Scientist: What is the target, and where does the binder sit?

Colleague: It is a Bro-N domain-containing protein from Bacillus, possibly just one domain of it. The binder, a nanobody, is modelled against a site made mostly of strands, with a helix and a loop alongside.

Scientist: The target sequence is: MNAENLEVFKVGEFFYESECGKVRSIRAVEVVDGSVLFLAHDIAKHVLGVSNPFSLTRSVDDRSKVELVLTFTEGQNPQRYILVDLEGLRCMVYRARSSEVNRLDFINWIKQKSVN

The starting nanobody is: EVQLVESGGGVVQPGGSLRLSCAASGFTFSDYFMSWVRQAPGKGPEWVSSISGIGSLPLYADSVKGRFTISRDNSKNTLYLQMNSLRPEDTALYYCARDKEPGGMRWYGDYFDHSSQGTLVTVSS

Predicted starting complex, target first:
């Protein structure tokens, strides 16, 4: 995925509410073409409970990840983030040795909420 | 037709408590994040608190953390704000608002599509 060809339309956050009552937040962007990209850090840390997200993002196909400079809150300095598309997200979720959520339920939920 | 009707405002002394209610109708209440927003005289709107559809994620502005408690009763389609240890700077018109998007997705800067008219809370000696 090529960062110079992406125009971010809006930024936001997905909140996965499992039946156990824990909520997992995943920051995301919508590109002007309507596609959604997810912060790899938030998937690794909040959904999977992985202490080093680089090991998971390293294995994601280059076509399914991008590095962007983004601001999520007005007044904050821009930060550099690795983002993944839905296929990259699936790769991370199924490659992780452990997960704090049901993998299939999470994948089905995020797909339903993000696919246009 | 989406309707949000708030109640519970009034005049209290500093250190006092109030409980606001917001009755919702015309939509599946449990699908939506709900929020409290306040507007002091001559100022712009200030987000106070939000709560997720199931009620498991309450969120608070730093200015109200530890003093205010947001809750909801999905069986009664009602949102609540318990306000304790009230201060004069909490004086404002308080209204409830519904998120634009159902489910767990929130796009920043474009949260709400419906709000109530508001109830006045005055905190003074």
């Amino acid at each position: 995925m090529n960062a110079e060809n992406l125009e971010v339309f809006k930024v936001g956050e997905f909140f996965y509410e499992s039946e156990c009552g824990k909520v997992r937040s995943i920051r995301a962007v919508e590109v002007v073409d309507g596609s959604v990209l997810f912060l790899a850090h938030d998937i690794a840390k909040h959904v999977l409970g992985v202490s080093n997200p680089f090991s998971l993002t390293r294995s994601v196909d280059d076509r399914s990840k991008v590095e962007l400079v983004l601001t999520f809150t007005e007044g904050q300095n821009p930060q550099r983030y690795i983002l993944v598309d839905l296929e990259g997200l699936r790769c991370m979720v199924y490659r992780a040795r452990s997960s704090e959520v049901n993998r299939l339920d999470f994948i089905n939920w995020i797909k339903q909420k993000s696919v246009n | 037709e989406v309707q949000l009707v708030e109640s519970g405002g009034g005049v209290v002394q500093p250190g006092g408590s109030l409980r606001l209610s917001c009755a919702a109708s015309g939509f599946t209440f449990s699908d939506y994040f709900m929020s409290w927003v306040r507007q002091a005289p001559g100022k712009g709107p200030e987000w106070v608190s939000s709560i997720s559809g199931i009620g498991s994620l309450p969120l608070y502005a730093d200015s109200v953390k530890g003093r205010f408690t947001i809750s909801r009763d999905n069986s009664k389609n009602t949102l609540y704000l318990q306000m304790n240890s009230l201060r004069p700077e909490d004086t404002a018109l308080y209204y409830c608002a519904r998120d634009k998007e159902p489910g767990g997705m929130r796009w920043y800067g474009d949260y709400f599509d419906h709000s109530s008219q508001g109830t006045l809370v005055t905190v003074s000696s």

Colleague: Numbering runs sequentially along each chain, not by an antibody scheme. All the structures and binding effects here are computed, not measured.

Scientist: Take Tyr108→Trp, in the nanobody's CDR3 loop. The tyrosine shares a backbone hydrogen bond with target Val11, hydrogen-bonds to Glu13, and rests against both of them, Gly12 and Phe72. Is that edit good or bad news for binding?

Colleague: Bad news: predicted binding suffers, so the starting design remains the reference, our best so far. The candidate has no reliable pose, but the bulkier ring, lacking a hydroxyl, may fit poorly beside Glu13.

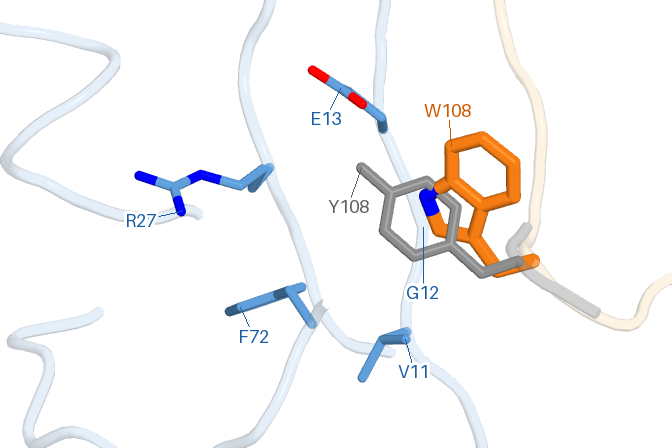
Tyr108→Trp, with the old side chain in gray, the new one in orange, and target Val11, Gly12, Glu13, Arg27 and Phe72 in blue. These views use one predicted model apiece and draw its polar contacts as dashes; the text follows the consensus of the predictions, so the two can differ.

Scientist: How does Tyr108→Arg fare, replacing that same ring between target Glu13 and Phe72?

Colleague: It is predicted to fare worse, again with an uncertain placement. Arginine could in principle pair with glutamate, but the two results suggest this spot prefers tyrosine's combination of ring size and hydroxyl.

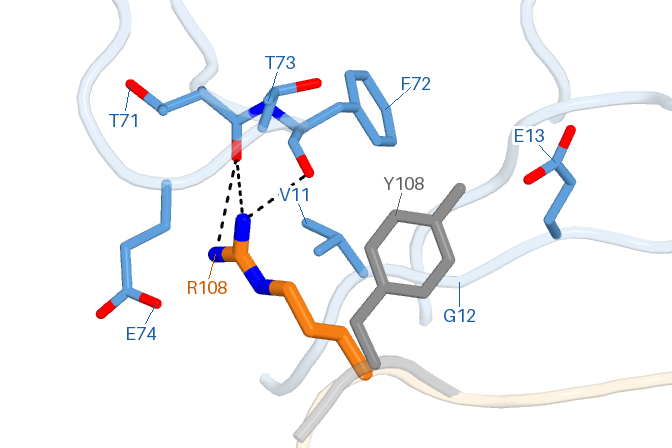
Tyr108→Arg, with target Val11 to Glu13 and Thr71 to Glu74.

Scientist: Binder Gly104, also in CDR3, makes a backbone-to-backbone hydrogen bond with target Phe15. Predict the effect of Gly104→Ala on complex formation.

Colleague: It is predicted to be disfavoured, and no dependable pose emerges. Pairing with the target strand may require glycine's small size or unusual backbone freedom.

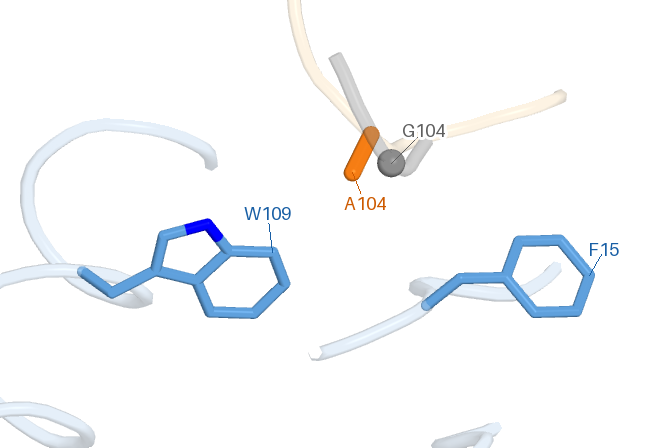
Gly104→Ala, with target Phe15 and Trp109.

Scientist: Next door, binder Met105 lies against target Phe14. Does Met105→Val give a tighter or looser binder?

Colleague: Tighter, by prediction, and this becomes the reference. Valine keeps the Phe14 contact and adds one with Lys113 on the target helix. Its short, branched side chain favours an extended backbone, which may help this stretch pair with the target strand.

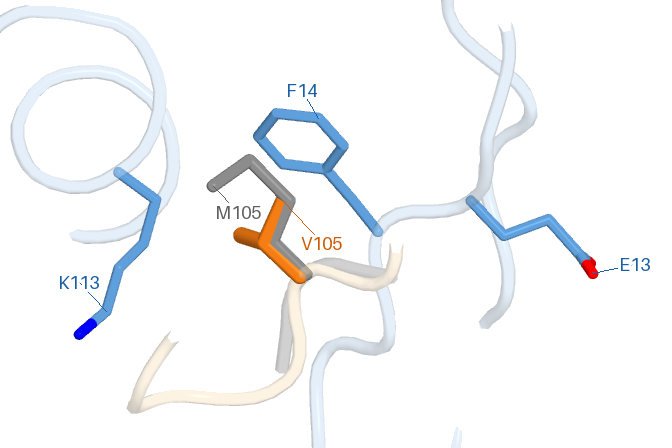
Met105→Val, with target Glu13, Phe14 and Lys113.

Scientist: Binder Arg106 pairs its backbone with target Glu13 and leans on Phe15. Is Arg106→Gly good or bad news?

Colleague: Very bad news: predicted binding falls sharply, and the nanobody cannot be placed with confidence. Glycine leaves no side chain to cover Phe15 and probably makes the paired segment too flexible.

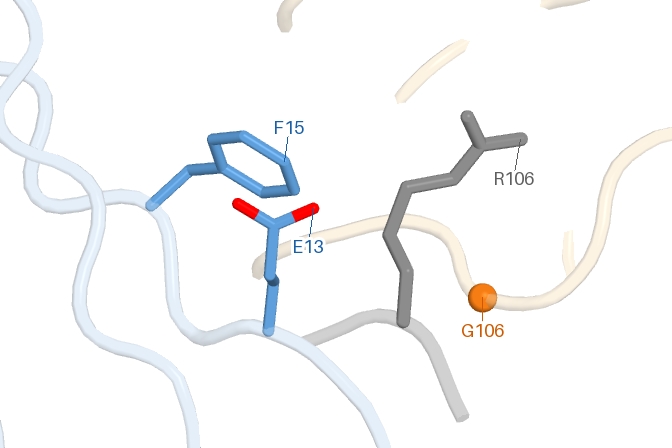
Arg106→Gly laid onto the earlier design's pose, with target Glu13 and Phe15.

Scientist: In CDR2, the backbone of Gly53 hydrogen-bonds to target Glu17. How does Gly53→Leu compare with the reference?

Colleague: It fares far better in the prediction, and Leu53 joins Val105 in the reference. The backbone bond persists and leucine adds no contact, so the contacts don't explain the gain. One possibility is that replacing glycine steadies the loop in a shape that suits Glu17.

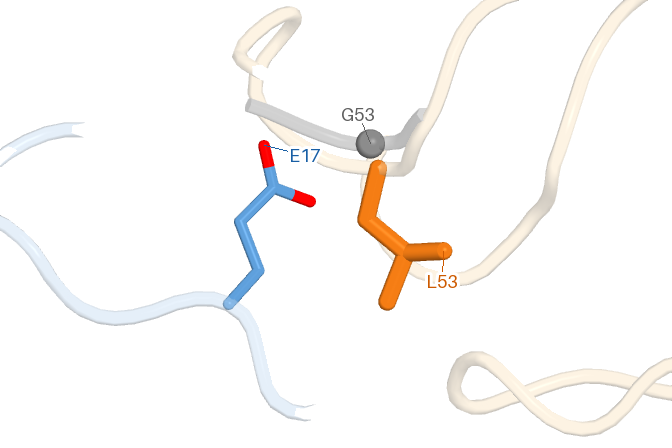
Gly53→Leu, with target Glu17.

Scientist: Back at binder Arg106, with its backbone bond to target Glu13 and its contact with Phe15, what does Arg106→Trp do to complex formation?

Colleague: It is predicted to be strongly disfavoured. Tryptophan keeps both interactions, and binder Asp110 gains a salt bridge to target Lys10. However, target Glu17 loses its backbone bond from binder Gly55 and its packing with binder Ser56. Considering the glycine result too, arginine's long, positively charged side chain may be what suits this place near Glu13.

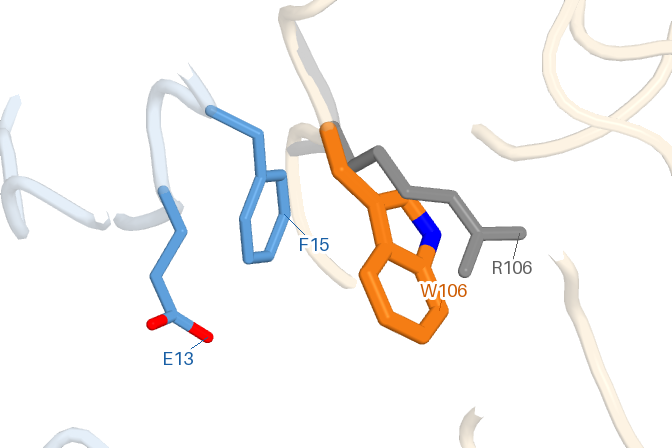
Arg106→Trp, with target Glu13 and Phe15.

Scientist: Gly103 in CDR3 only grazes Trp109 and Lys113 of the target helix. Is Gly103→Ala tighter or looser?

Colleague: Much looser, as modelled. Alanine just brushes Lys113, and the same Gly55 bond and Ser56 packing with target Glu17 disappear. The glycine may permit a turn that positions the nanobody, which would make it important despite touching so little.

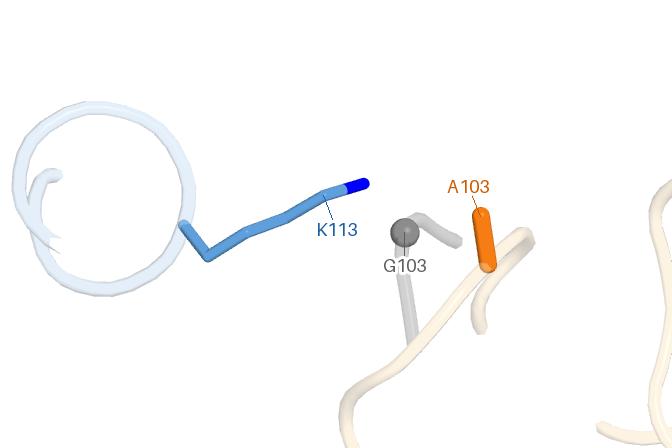
Gly103→Ala, with target Lys113.

Scientist: Ser52 in CDR2 hydrogen-bonds to target Glu17. Is Ser52→Tyr good or bad news?

Colleague: Bad news: expected binding drops a long way. The ring contacts target Phe15, Glu17 and Val23, but the serine's bond goes, as do the backbone bonds to Glu17 from binder Leu53, Ile54 and Gly55. The large side chain probably pries the loop away from the glutamate.

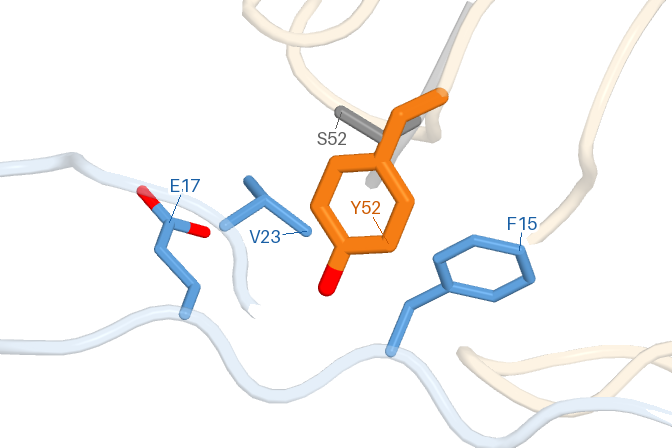
Ser52→Tyr, with target Phe15, Glu17 and Val23.

Scientist: Binder Ile54 sits against target Glu17 and bonds to it through the backbone. How does Ile54→Tyr fare?

Colleague: It is predicted to fare better, so the reference now carries Tyr54 with Leu53 and Val105. Tyrosine keeps both interactions, while binder Ser56 stops packing against Glu17. That doesn't account for the improvement, though a broad ring may cover the glutamate's side chain better.

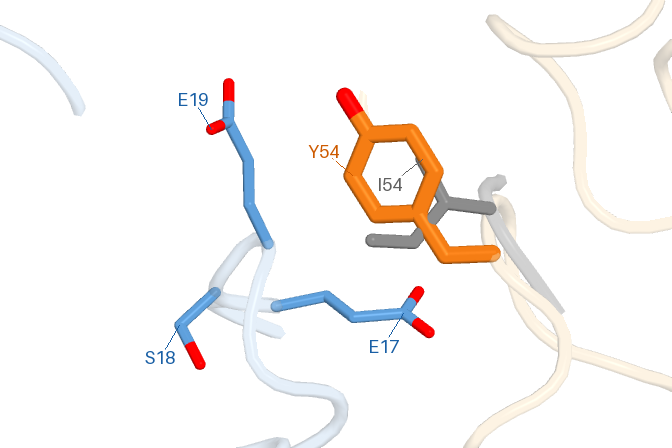
Ile54→Tyr, with target Glu17, Ser18 and Glu19.

Scientist: Phe33 in CDR1 meets target Phe15. What is the prediction for Phe33→His?

Colleague: Complex formation is expected to be strongly disfavoured. Histidine still reaches Phe15, but binder Arg106 no longer does. A smaller, more polar ring probably gives poorer support to the cluster around that phenylalanine.

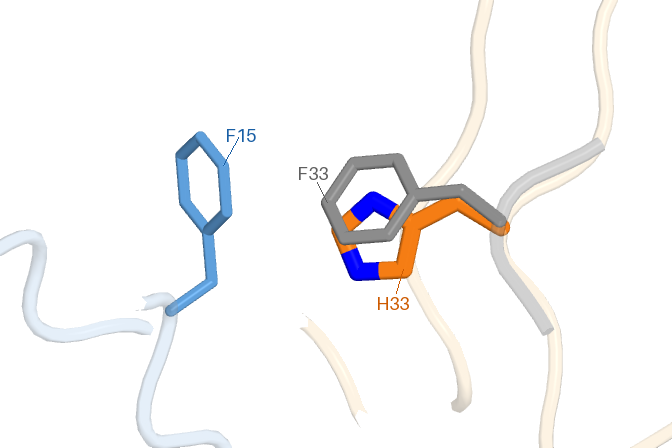
Phe33→His, with target Phe15.

Scientist: Binder Gly55 makes a backbone hydrogen bond to target Glu17. Is Gly55→Pro tighter or looser than the reference?

Colleague: Far looser, by prediction. Proline touches target Gly21 but has no backbone NH to donate. Glu17 loses that bond, both hydrogen bonds from binder Ser56 and its packing with Tyr54, suggesting that the rigid ring also distorts the loop.

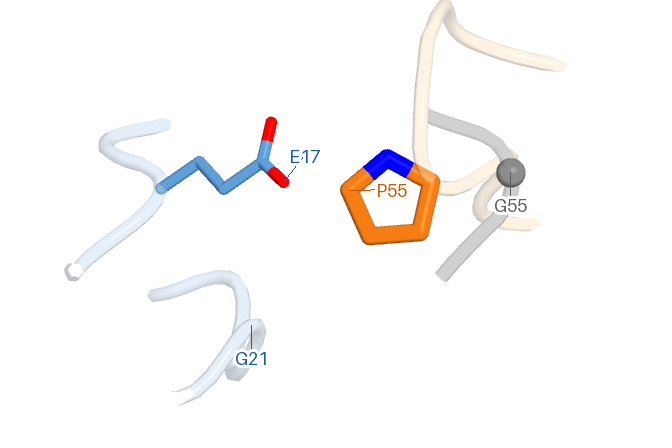
Gly55→Pro, with target Glu17 and Gly21.

Scientist: Return to binder Gly104 and its backbone pairing with target Phe15. Is Gly104→Arg good or bad news?

Colleague: Bad news: computed binding suffers greatly, with no trustworthy pose to inspect. Since alanine also loses ground, this position may have little tolerance for any side chain.

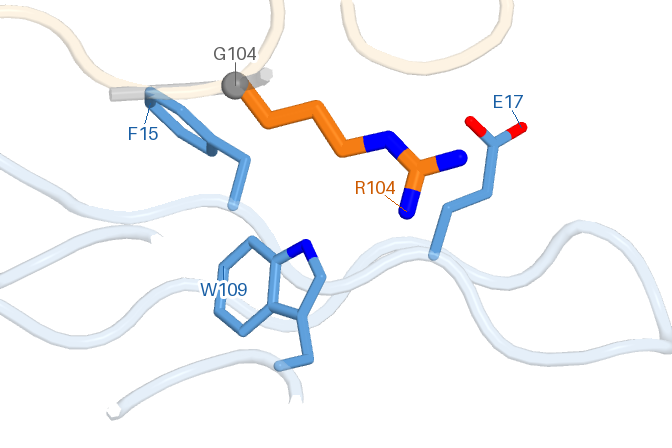
Gly104→Arg, with target Phe15, Glu17 and Trp109.

Scientist: How does Ser52→Asn fare, replacing the binder serine that hydrogen-bonds to target Glu17?

Colleague: Worse, in the prediction. Asparagine bonds to Glu17 and presses against it, and binder Leu53 now touches it too. Yet the Gly55 bond and both Ser56 bonds are lost. As with tyrosine, extra packing seems a poor trade for the network that fits around a small serine.

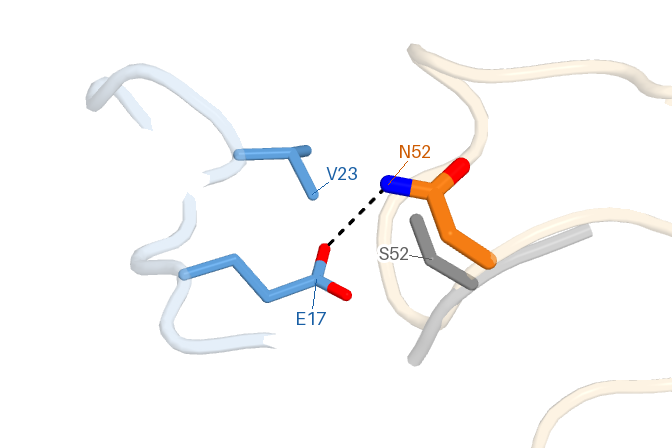
Ser52→Asn, with target Glu17 and Val23.

Scientist: Binder Tyr54 rests on target Glu17 and makes a backbone bond to it. Is Tyr54→His tighter or looser?

Colleague: Looser, as predicted, so tyrosine stays. Histidine retains both interactions and binder Ser56 regains its packing with Glu17, so the contacts offer no clear cause. Tyrosine's larger surface may be its advantage over both histidine and isoleucine.

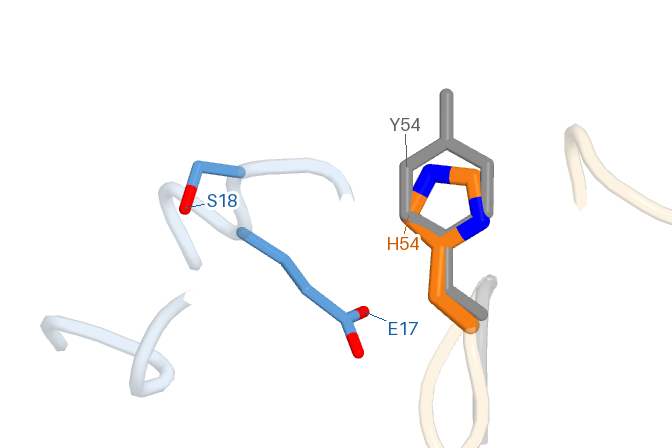
Tyr54→His, with target Glu17 and Ser18.

Scientist: Which candidate ranks best overall?

Colleague: The one with Gly53→Leu/Ile54→Tyr/Met105→Val. It is predicted to bind far better than the start, and its interface is modelled with confidence.

Its sequence is: EVQLVESGGGVVQPGGSLRLSCAASGFTFSDYFMSWVRQAPGKGPEWVSSISLYGSLPLYADSVKGRFTISRDNSKNTLYLQMNSLRPEDTALYYCARDKEPGGVRWYGDYFDHSSQGTLVTVSS

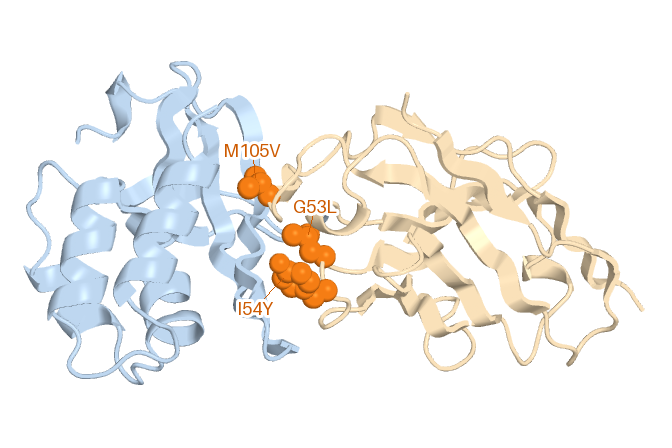
The final complex, with the target in pale blue, the binder in pale orange, and Leu53, Tyr54 and Val105 as orange spheres.

Scientist: So what does this target want from a binder?

Colleague: The predictions favour a CDR3 that pairs with the target strand, through backbone bonds from binder Gly104, Arg106 and Tyr108 to target Phe15, Glu13 and Val11. Among the side chains compared, they prefer compact valine at 105, long, charged arginine at 106 and tyrosine's hydroxyl-bearing ring at 108. Binder Trp107 covers a broad patch including target Phe14, Val29 and Val36, though no candidate tests it.

They also favour a CDR2 that surrounds target Glu17 with hydrogen bonds from binder residues 52 to 56, with a small serine at 52, leucine over glycine at 53 and a large aromatic at 54. Binder Phe33 and Leu57 give target Phe15 nonpolar neighbours. The changes to avoid, on these predictions, are replacing the glycines at 103 and 104, enlarging residue 52, putting proline at 55, and swapping the rings at 33 or 54 for histidine.